Fitting a minibinder to a DNA repair methyltransferase

A proline in a surface loop, flanked by hydrophobic side chains and bordered by acidic ones, marks this site on the methylated-DNA--protein-cysteine methyltransferase of an Acidimicrobiaceae bacterium. All structures and binding effects here are computed rather than measured, and may be mistaken.

Target: MTTSNYTMSMDTPIGRIVLESTGSELVGIQLPSPGLSSFSQSHELPLVLKSAAIQIEEYFARERKVFELPISLRGTSFQQEVWAGLIRIPYGVVVSYGELARDLGRPKTYRAVGQANARNPIPIVVPCHRVVASDGLGGYAGGLDMKLELLTLEGYHS

Starting binder, 63 residues: MFKGFKSKRFSKFMERQYKRIKAQGGSDEDFEKYFRRYAKNFPSEEEFQEFKRKILEKMRKLQ

Here is the predicted structure of the unmutated complex.
């Protein structure tokens, strides 16, 4: 398999993230993690990565509520259904895993919905942080402190 | 009181932006305009100005 994607890193208020693109579409965001903070840098950056960086900066500055970026999400048919459902959750709105499962017409699948949510390849832009458990925040790949930071930025009050 | 982001992490983020702006030939005023973008993350204008003053004081001492 010889697939070469473009990458760039950028600083954000929640730490350094890594953006990944095919050249025409955003395909990944790596949230900050301990120990591995800046190993990917492409020589030449496609416009989609430059646009993503601008829009993410605007999001953290509370200047942008909706991302306007070409994205590509690869996964199973079920995962793609869940991720499409995430994209429909508006800025500042929080839903439960059960509510999302019902919205997808799959009310008994809330645990599988949670698993698909956790495998979201483009966090922040595809808003997996906007889905919570009925009795708390649930999980988040970047940790619950980071999930709460994103929700608080968006005006959520628990 | 600052809310939304961890204060130490946000301070370091803004310090890096100060350094970037200065490296690009920008002034302290250019940094202040950039920092203003984040004013909504503070509970009040007073707290925003206090945080900004502390960042500028620290960065000027490091010059």
């Amino acid at each position: 398999m010889t697939t070469s994607n473009y990458t760039m890193s950028m600083d954000t208020p929640i730490g350094r993230i890594v953006l990944e693109s095919t050249g025409s579409e955003l395909v990944g965001i790596q949230l900050p993690s301990p120990g591995l903070s800046s190993f990917s840098q492409s020589h030449e950056l496609p416009l989609v990565l430059k646009s993503a960086a601008i829009q993410i900066e605007e999001y953290f500055a509370r200047e942008r509520k909706v991302f306007e970026l070409p994205i590509s999400l690869r996964g199973t048919s079920f995962q793609q259904e869940v991720w499409a459902g995430l994209i429909r959750i508006p800025y500042g709105v929080v839903v439960s895993y059960g509510e999302l499962a019902r919205d997808l017409g799959r009310p008994k699948t809330y645990r599988a919905v949670g698993q698909a949510n956790a495998r979201n390849p483009i966090p922040i832009v595809v808003p997996c942080h906007r889905v919570v458990a009925s009795d708390g925040l649930g999980g988040y790949a970047g940790g619950l402190d980071m999930k709460l930071e994103l929700l608080t930025l968006e005006g959520y009050h628990s | 009181m600052f809310k939304g982001f961890k204060s130490k992490r946000f301070s370091k983020f803004m310090e890096r932006q100060y350094k970037r702006i200065k490296a690009q030939g920008g002034s302290d005023e250019d940094f202040e305009k950039y920092f203003r973008r984040y004013a909504k993350n503070f509970p009040s204008e007073e707290e925003f100005q206090e945080f900004k003053r502390k960042i500028l004081e620290k960065m000027r001492k490091l010059q």

The binder presents an N-terminal loop and two helices, with F5, F10 and F13 gathered around that proline, target P13. Edits always name binder residues. Each mutant is compared with the parent, the best design so far.

1. Do G4A, R16Q and Y38W make a better binder? Loop residue G4 grazes target E149 and T152, R16 in helix 1 forms a salt bridge with target D11, and Y38 in helix 2 rests on target F60 and A61. Prediction: yes, and this mutant becomes the parent. A4 packs against target T152 and L153, Q16 still touches D11, and W38 extends to target P13 and E57. Broader packing probably helps, though the edits cannot be separated.

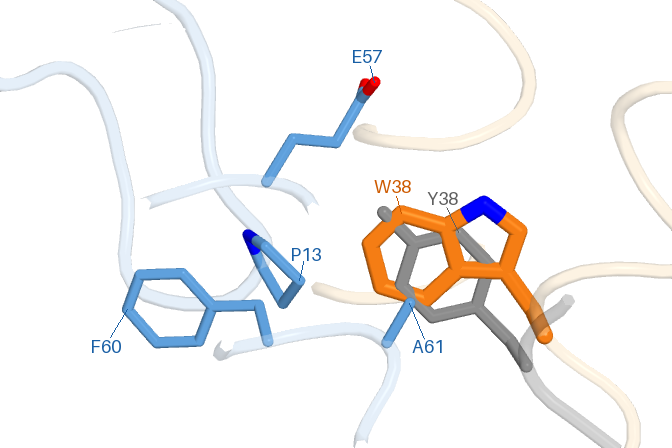
Y38W beside target P13, E57, F60 and A61, with the old side chain gray, the new one orange and target residues blue. Here and below, any dashes link polar atoms that lie close in one sampled model; only those that persist from model to model count as bonds in the text.

2. With F5Y, K6L and F10L, does the binder hold on as well? F5 nestles among target P13, I14, F60 and L153, K6 pairs with target D145, and F10 touches P13. Prediction: no, far less well. L10 keeps its contact, but Y5 and L6 disengage, as does binder A4. Tyrosine's hydroxyl may suit the hydrophobic patch poorly.

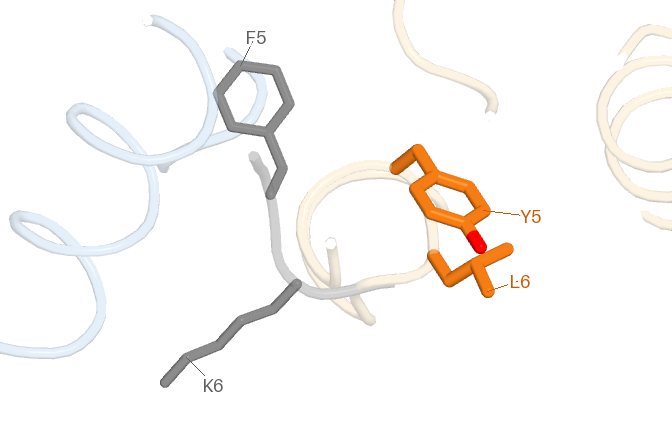
F5Y and K6L, with the old binder laid onto the new pose and no target residue close enough to draw.

3. Are F2W and Y34F beneficial? The backbone of F2 hydrogen-bonds to target R62, while Y34 in helix 2 packs against and hydrogen-bonds to target E57. Prediction: no, they are highly detrimental. No reliable pose emerges. Losing the tyrosine hydroxyl or adding bulk to the loop could be responsible.

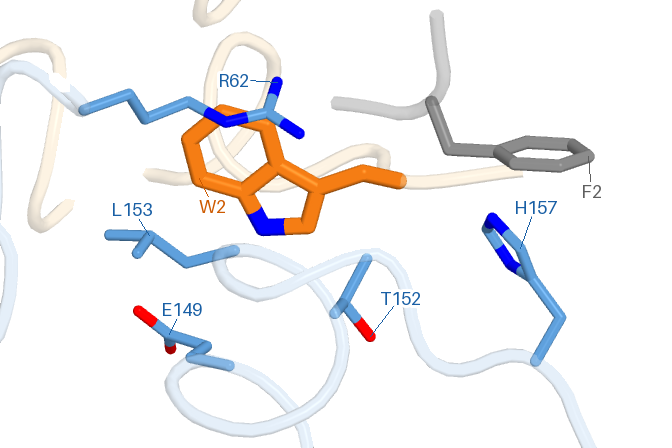
F2W near target R62, T152, L153 and H157.

4. Do A4K, K6F and W38Y reduce affinity? A4 touches target T152 and L153, K6 pairs with target D145, and W38 spans target P13, E57, F60 and A61. Prediction: yes, affinity falls. K4 finds no lasting partner, F6 leans on target E149, and Y38 reaches only F60 and A61. Binder F5 also leaves target P13 and I14, suggesting looser central packing.

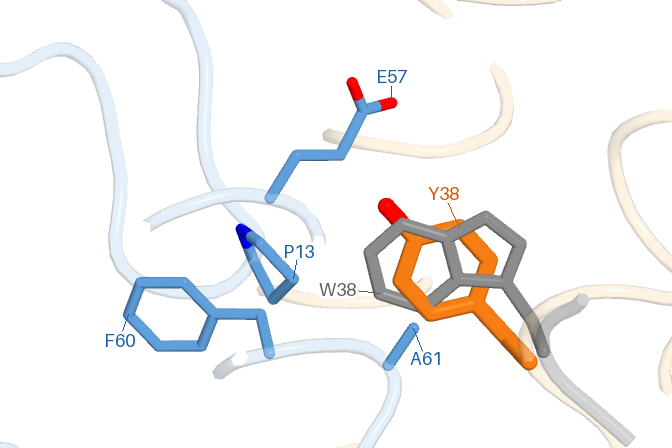
W38Y beside target P13, E57, F60 and A61.

5. Does the F2M, R9Q, K40V mutant bind more poorly? F2 and K40 contact target R62, while R9 in helix 1 lies along target P13 and I14 and pairs with target E149. Prediction: yes, binding weakens. M2 touches target H157, V40 retains R62, and Q9 packs on P13 and I14 and hydrogen-bonds to their backbone. The missing salt bridge is a plausible cost.

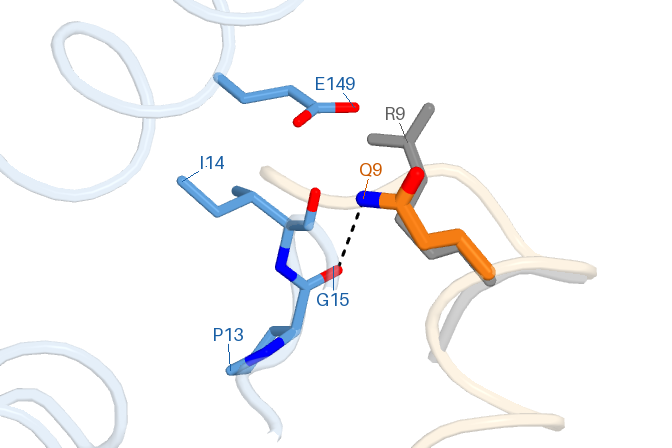
R9Q near target P13, I14 and E149.

6. How do F2Y, F5M and F13K affect binding strength? F2 bonds to target R62, F5 fills the hydrophobic patch, and F13 covers target D11, T12 and P13. Prediction: it drops sharply. The binder has no dependable placement, perhaps because two rings around the proline give way to flexible chains, one charged.

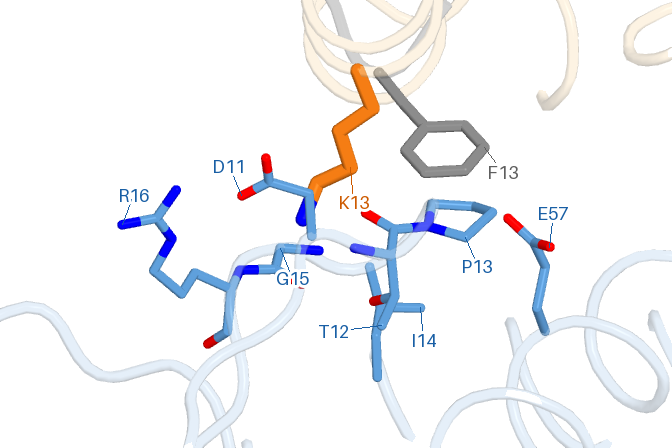
F13K laid onto the parent's pose, near target D11, T12 and P13.

7. Do Y34R and W38K improve on the parent? Both old rings touch target E57, and W38 also covers target P13, F60 and A61. Prediction: no, the mutant is much poorer. No convincing complex forms. Positive charge might seem suited to E57, but apparently cannot replace aromatic packing.

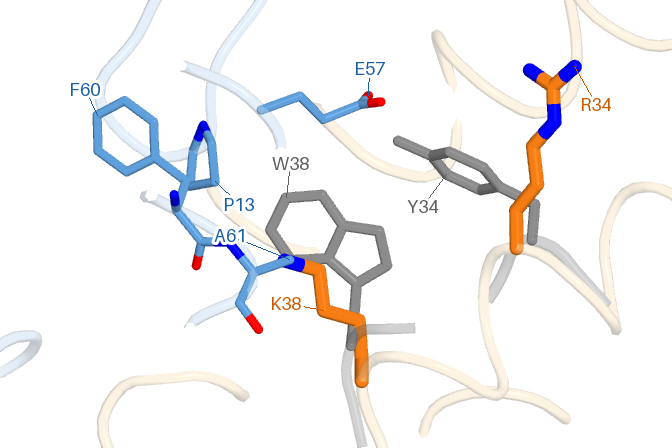
Y34R and W38K laid onto the parent's pose, near target P13, E57, F60 and A61.

8. Does the F2L, K6N, F35A mutant keep its grip? F2 bonds to target R62, K6 pairs with target D145, and F35 in helix 2 has no regular target partner. Prediction: yes, and it grips better, becoming the parent. L2 and A35 make no steady contact, and N6 only brushes target E149. The contacts do not explain the gain, but the D145 salt bridge appears dispensable.

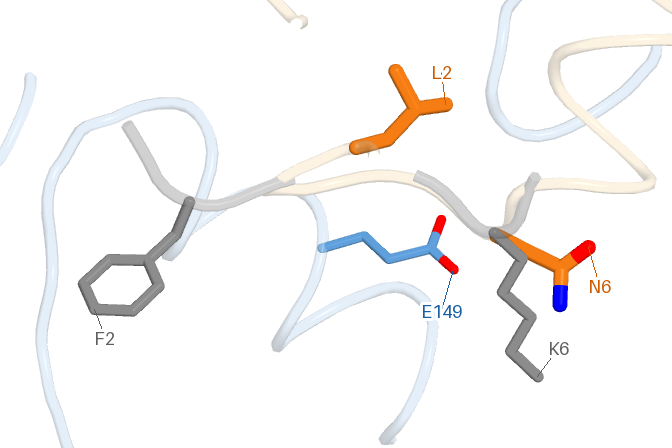
F2L and K6N near target E149, with the old binder laid onto the new pose.

9. Do F5L and R9I help engage the target? Both old residues touch target P13 and I14; F5 adds target F60 and L153, and R9 pairs with target E149. Prediction: no, they do substantial harm. The pose becomes uncertain. Hydrophobicity alone probably cannot replace the ring's shape and the arginine's charge.

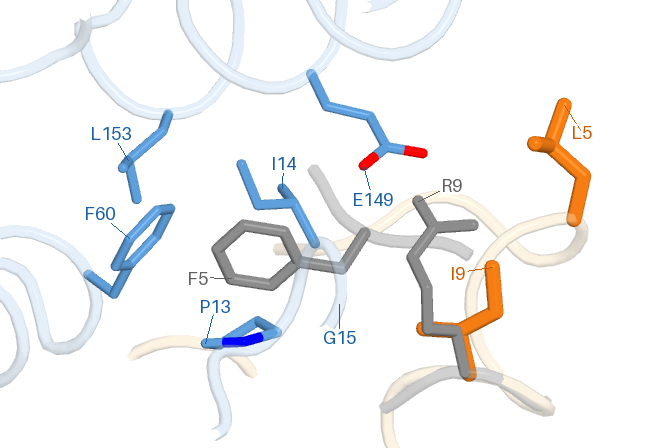
F5L and R9I laid onto the parent's pose, near target P13, I14, F60 and E149.

10. Is affinity lowered by K3P, F10Q and N41H? K3 skims target T152, F10 rests on target P13, and N41 hydrogen-bonds to target R62. Prediction: yes, greatly. Binder P3 packs against T152 and H41 bonds to the target F60 backbone, but Q10 scarcely reaches P13. Binder A4 loses its packing and F5 leaves target I14, so the loop may sit less snugly.

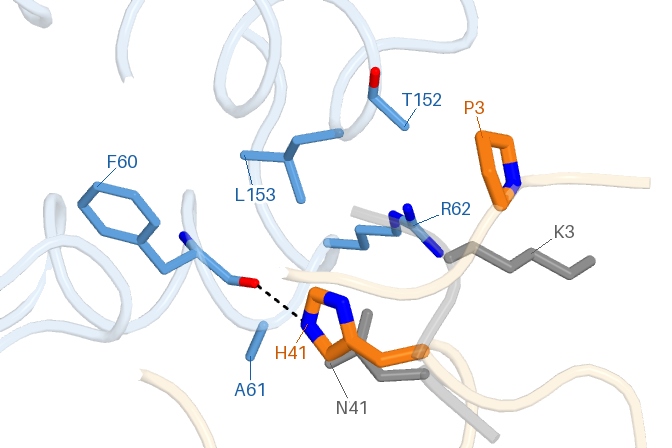
K3P and N41H near target F60, R62 and T152.

11. Is binding poorer with A4M, F5Y and N6E? A4 meets target T152 and L153, F5 occupies the hydrophobic patch, and N6 grazes target E149. Prediction: yes, much poorer. M4 shifts to target P13, while Y5 and E6 lack stable contacts. Tyrosine again seems ill-suited, and the acidic surroundings may repel glutamate.

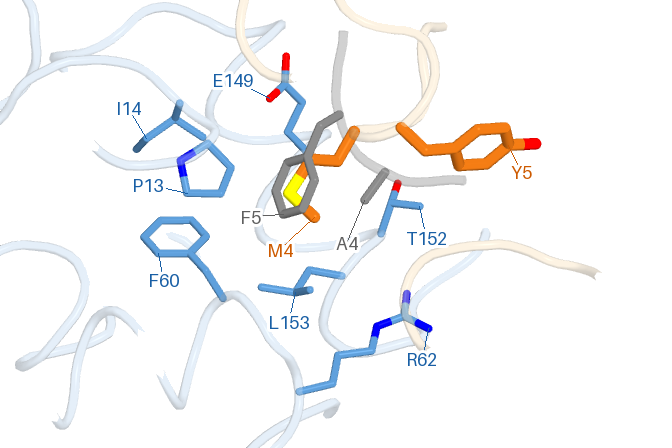
A4M and F5Y near target P13, I14, F60 and L153.

12. What is the impact of R9H, F10L and N41Q? R9 touches target P13, I14 and E149, F10 touches P13, and N41 bonds to target R62. Prediction: binding strength decreases greatly. H9 hydrogen-bonds to E149, L10 retains P13, and Q41 bonds to the target F60 backbone. Shorter and usually neutral, histidine loses arginine's packing and salt bridge, which may explain why binder A4 and F5 also shed contacts.

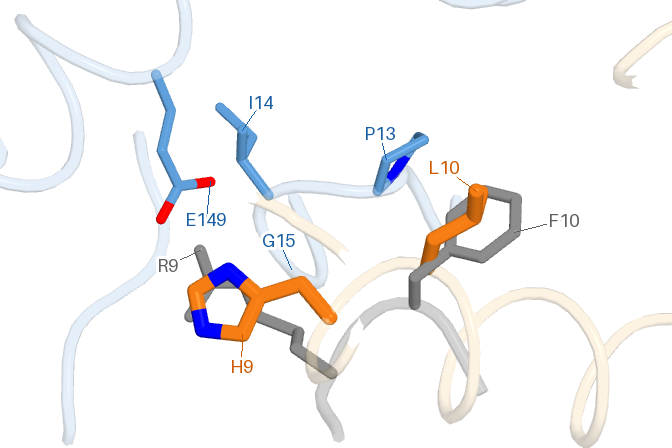
R9H and F10L near target P13, I14 and E149.

13. Is the F5L, R37P mutant the better binder? F5 sits in the hydrophobic patch, and R37 forms salt bridges with target E57 and E63. Prediction: no, it is far poorer. No trustworthy pose results. Proline removes the charge and may distort helix 2, while leucine offers less packing surface.

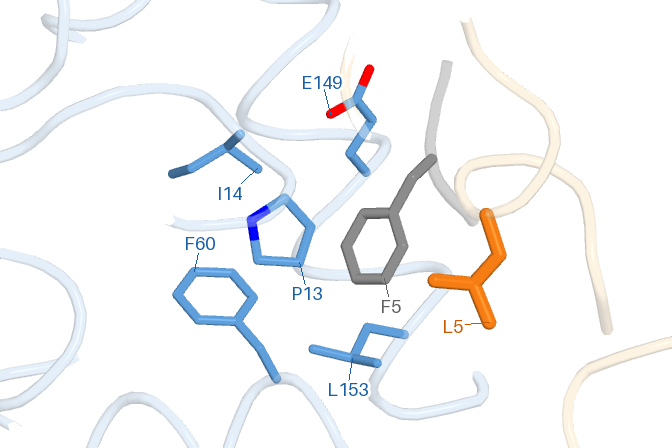
F5L laid onto the parent's pose, near target P13, I14, F60 and L153.

14. Does the binder hold on as firmly with A4S, F5L and W38Y? A4 touches target T152 and L153, while F5 and W38 both reach target P13 and F60. Prediction: no, much less firmly. S4 keeps its packing and adds a hydrogen bond to target R62, but L5 retains only P13, and Y38 only target F60 and A61. The smaller side chains probably underfill the site.

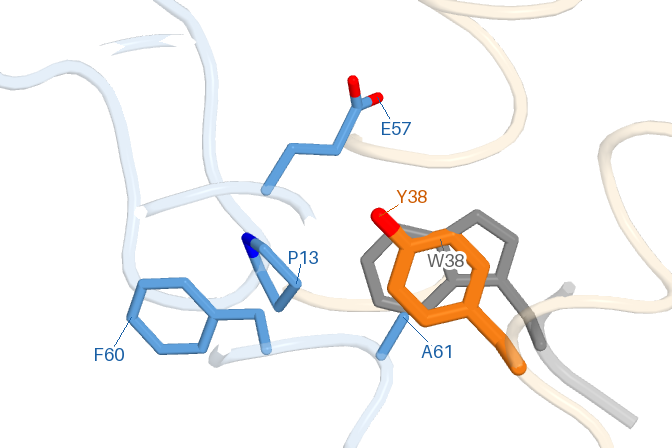
W38Y against target P13, E57, F60 and A61.

15. Can Q17R, W38K and K40Y be regarded as beneficial? Q17 brushes target D11 and E57, W38 covers the surface from target P13 to A61, and K40 grazes target R62. Prediction: no, they are strongly detrimental. The binder adopts another pose, with R17 pairing with target E99 and D103, K38 with E99, and Y40 lying near target V94 and Y156. Losing tryptophan may release it from the original site.

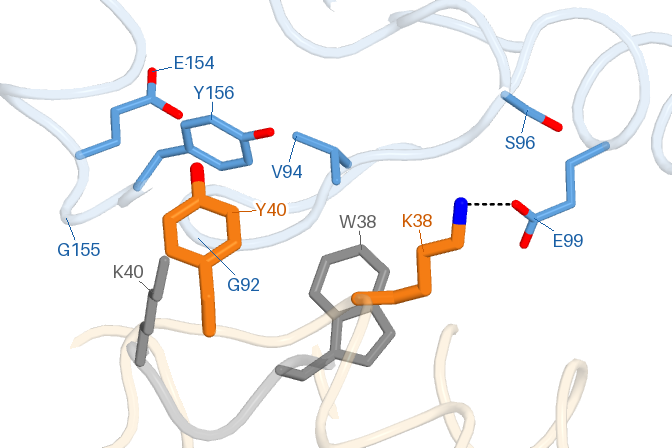
W38K and K40Y near target V94, E99 and Y156, with the old binder laid onto the new pose.

16. Do F5K and W38Y cost affinity? F5 contacts target P13, I14, F60 and L153, and W38 contacts target P13, E57, F60 and A61. Prediction: yes, a great deal. K5 turns to pair with target D145, Y38 loses P13 and E57, and binder A4 lifts away. A salt bridge seems poor compensation for the vacated patch.

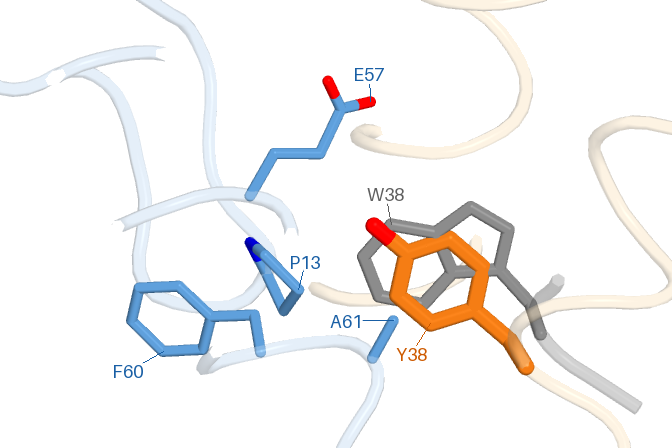
W38Y with target P13, E57, F60 and A61.

17. Does the R9Y, Q16H, N41D mutant bind less well? R9 links target P13, I14 and E149, Q16 touches target D11, and N41 bonds to target R62. Prediction: yes, far less well. Its placement is unresolved, so the cause is unclear, though tyrosine cannot supply arginine's charge.

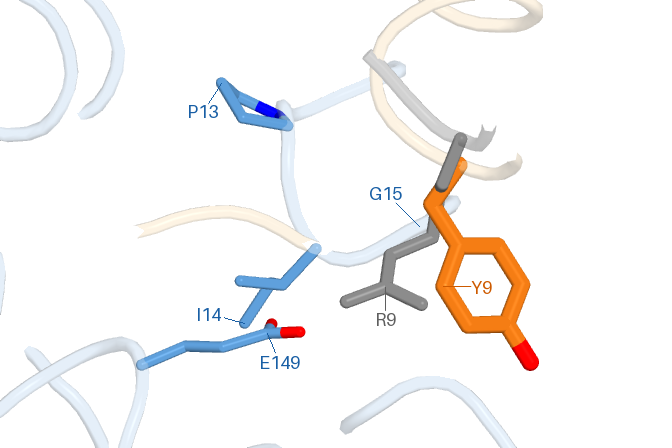
R9Y near target P13, I14 and E149.

18. What do Q16N and K33R do to binding strength? Q16 rests on target D11, and K33 in helix 2 has no consistent target contact. Prediction: it increases, and this mutant becomes the parent. N16 hardly reaches D11, and R33 remains off the interface. No new contact at either position accounts for the improvement.

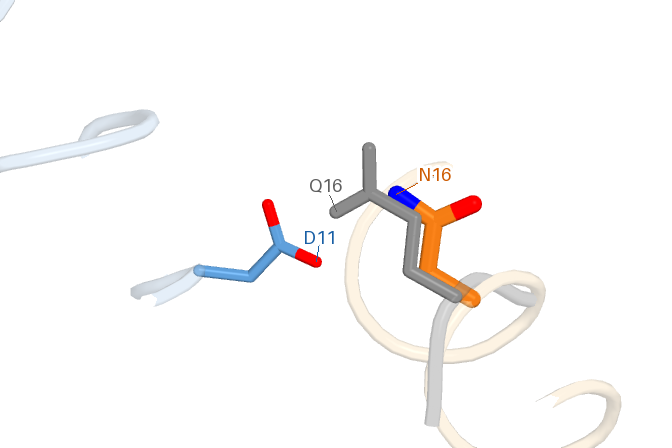
Q16N near target D11.

19. Do L2F, A4G and N6K, which restore starting residues, give a better binder? In this parent, L2 contacts target R62 and H157, A4 packs against target T152 and L153, and the N6 backbone bonds to target E149. Prediction: no, a far poorer one. K6 regains target D145, but F2 disengages and G4 makes only glancing contact. Glycine may leave the loop too flexible and thinly packed.

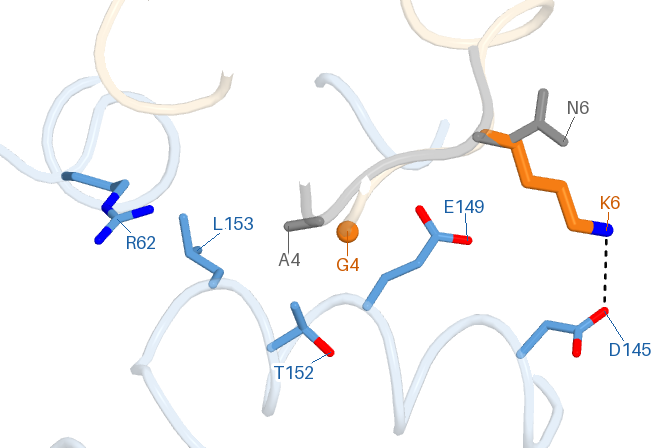
A4G and N6K near target D145, E149, T152 and L153.

The best design is mutant 18, carrying F2L, G4A, K6N, R16N, K33R, F35A and Y38W. It is predicted to bind far better than the start, with a confidently modelled interface.

Final binder: MLKAFNSKRFSKFMENQYKRIKAQGGSDEDFERYARRWAKNFPSEEEFQEFKRKILEKMRKLQ

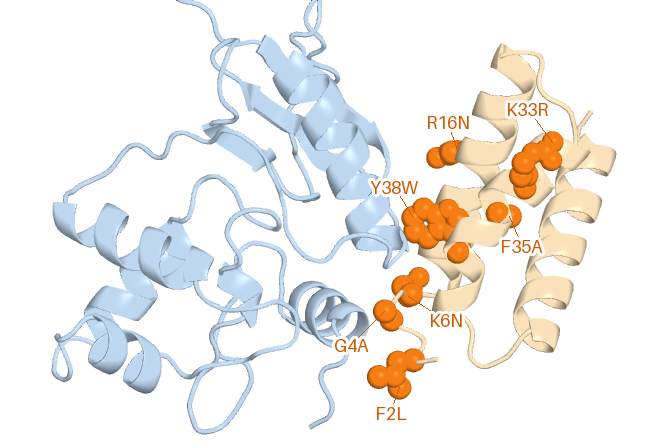
The final complex, with the target pale blue, the binder pale orange and side chains that differ from the start as orange spheres.

Because edits always come in groups, the preferences at individual positions are inferences. The predictions favor aromatic cover around target P13: binder F5 against target I14, F60 and L153, F10 and F13 beside the proline, and W38 reaching across to target E57 and A61. They also favor binder R9, offering both packing and a charge for target E149, with Y34 and R37 serving target E57 and R37 also reaching E63. In the binder's loop, the favored combination is L2, a small A4 against target T152 and L153, and a neutral N6.

The predictions discourage replacing binder F5 or R9, shrinking W38, putting lysine in place of the interface rings, or placing proline at position 37. Salt bridges to target D11 and D145 appear optional, and not worth giving up central packing to obtain.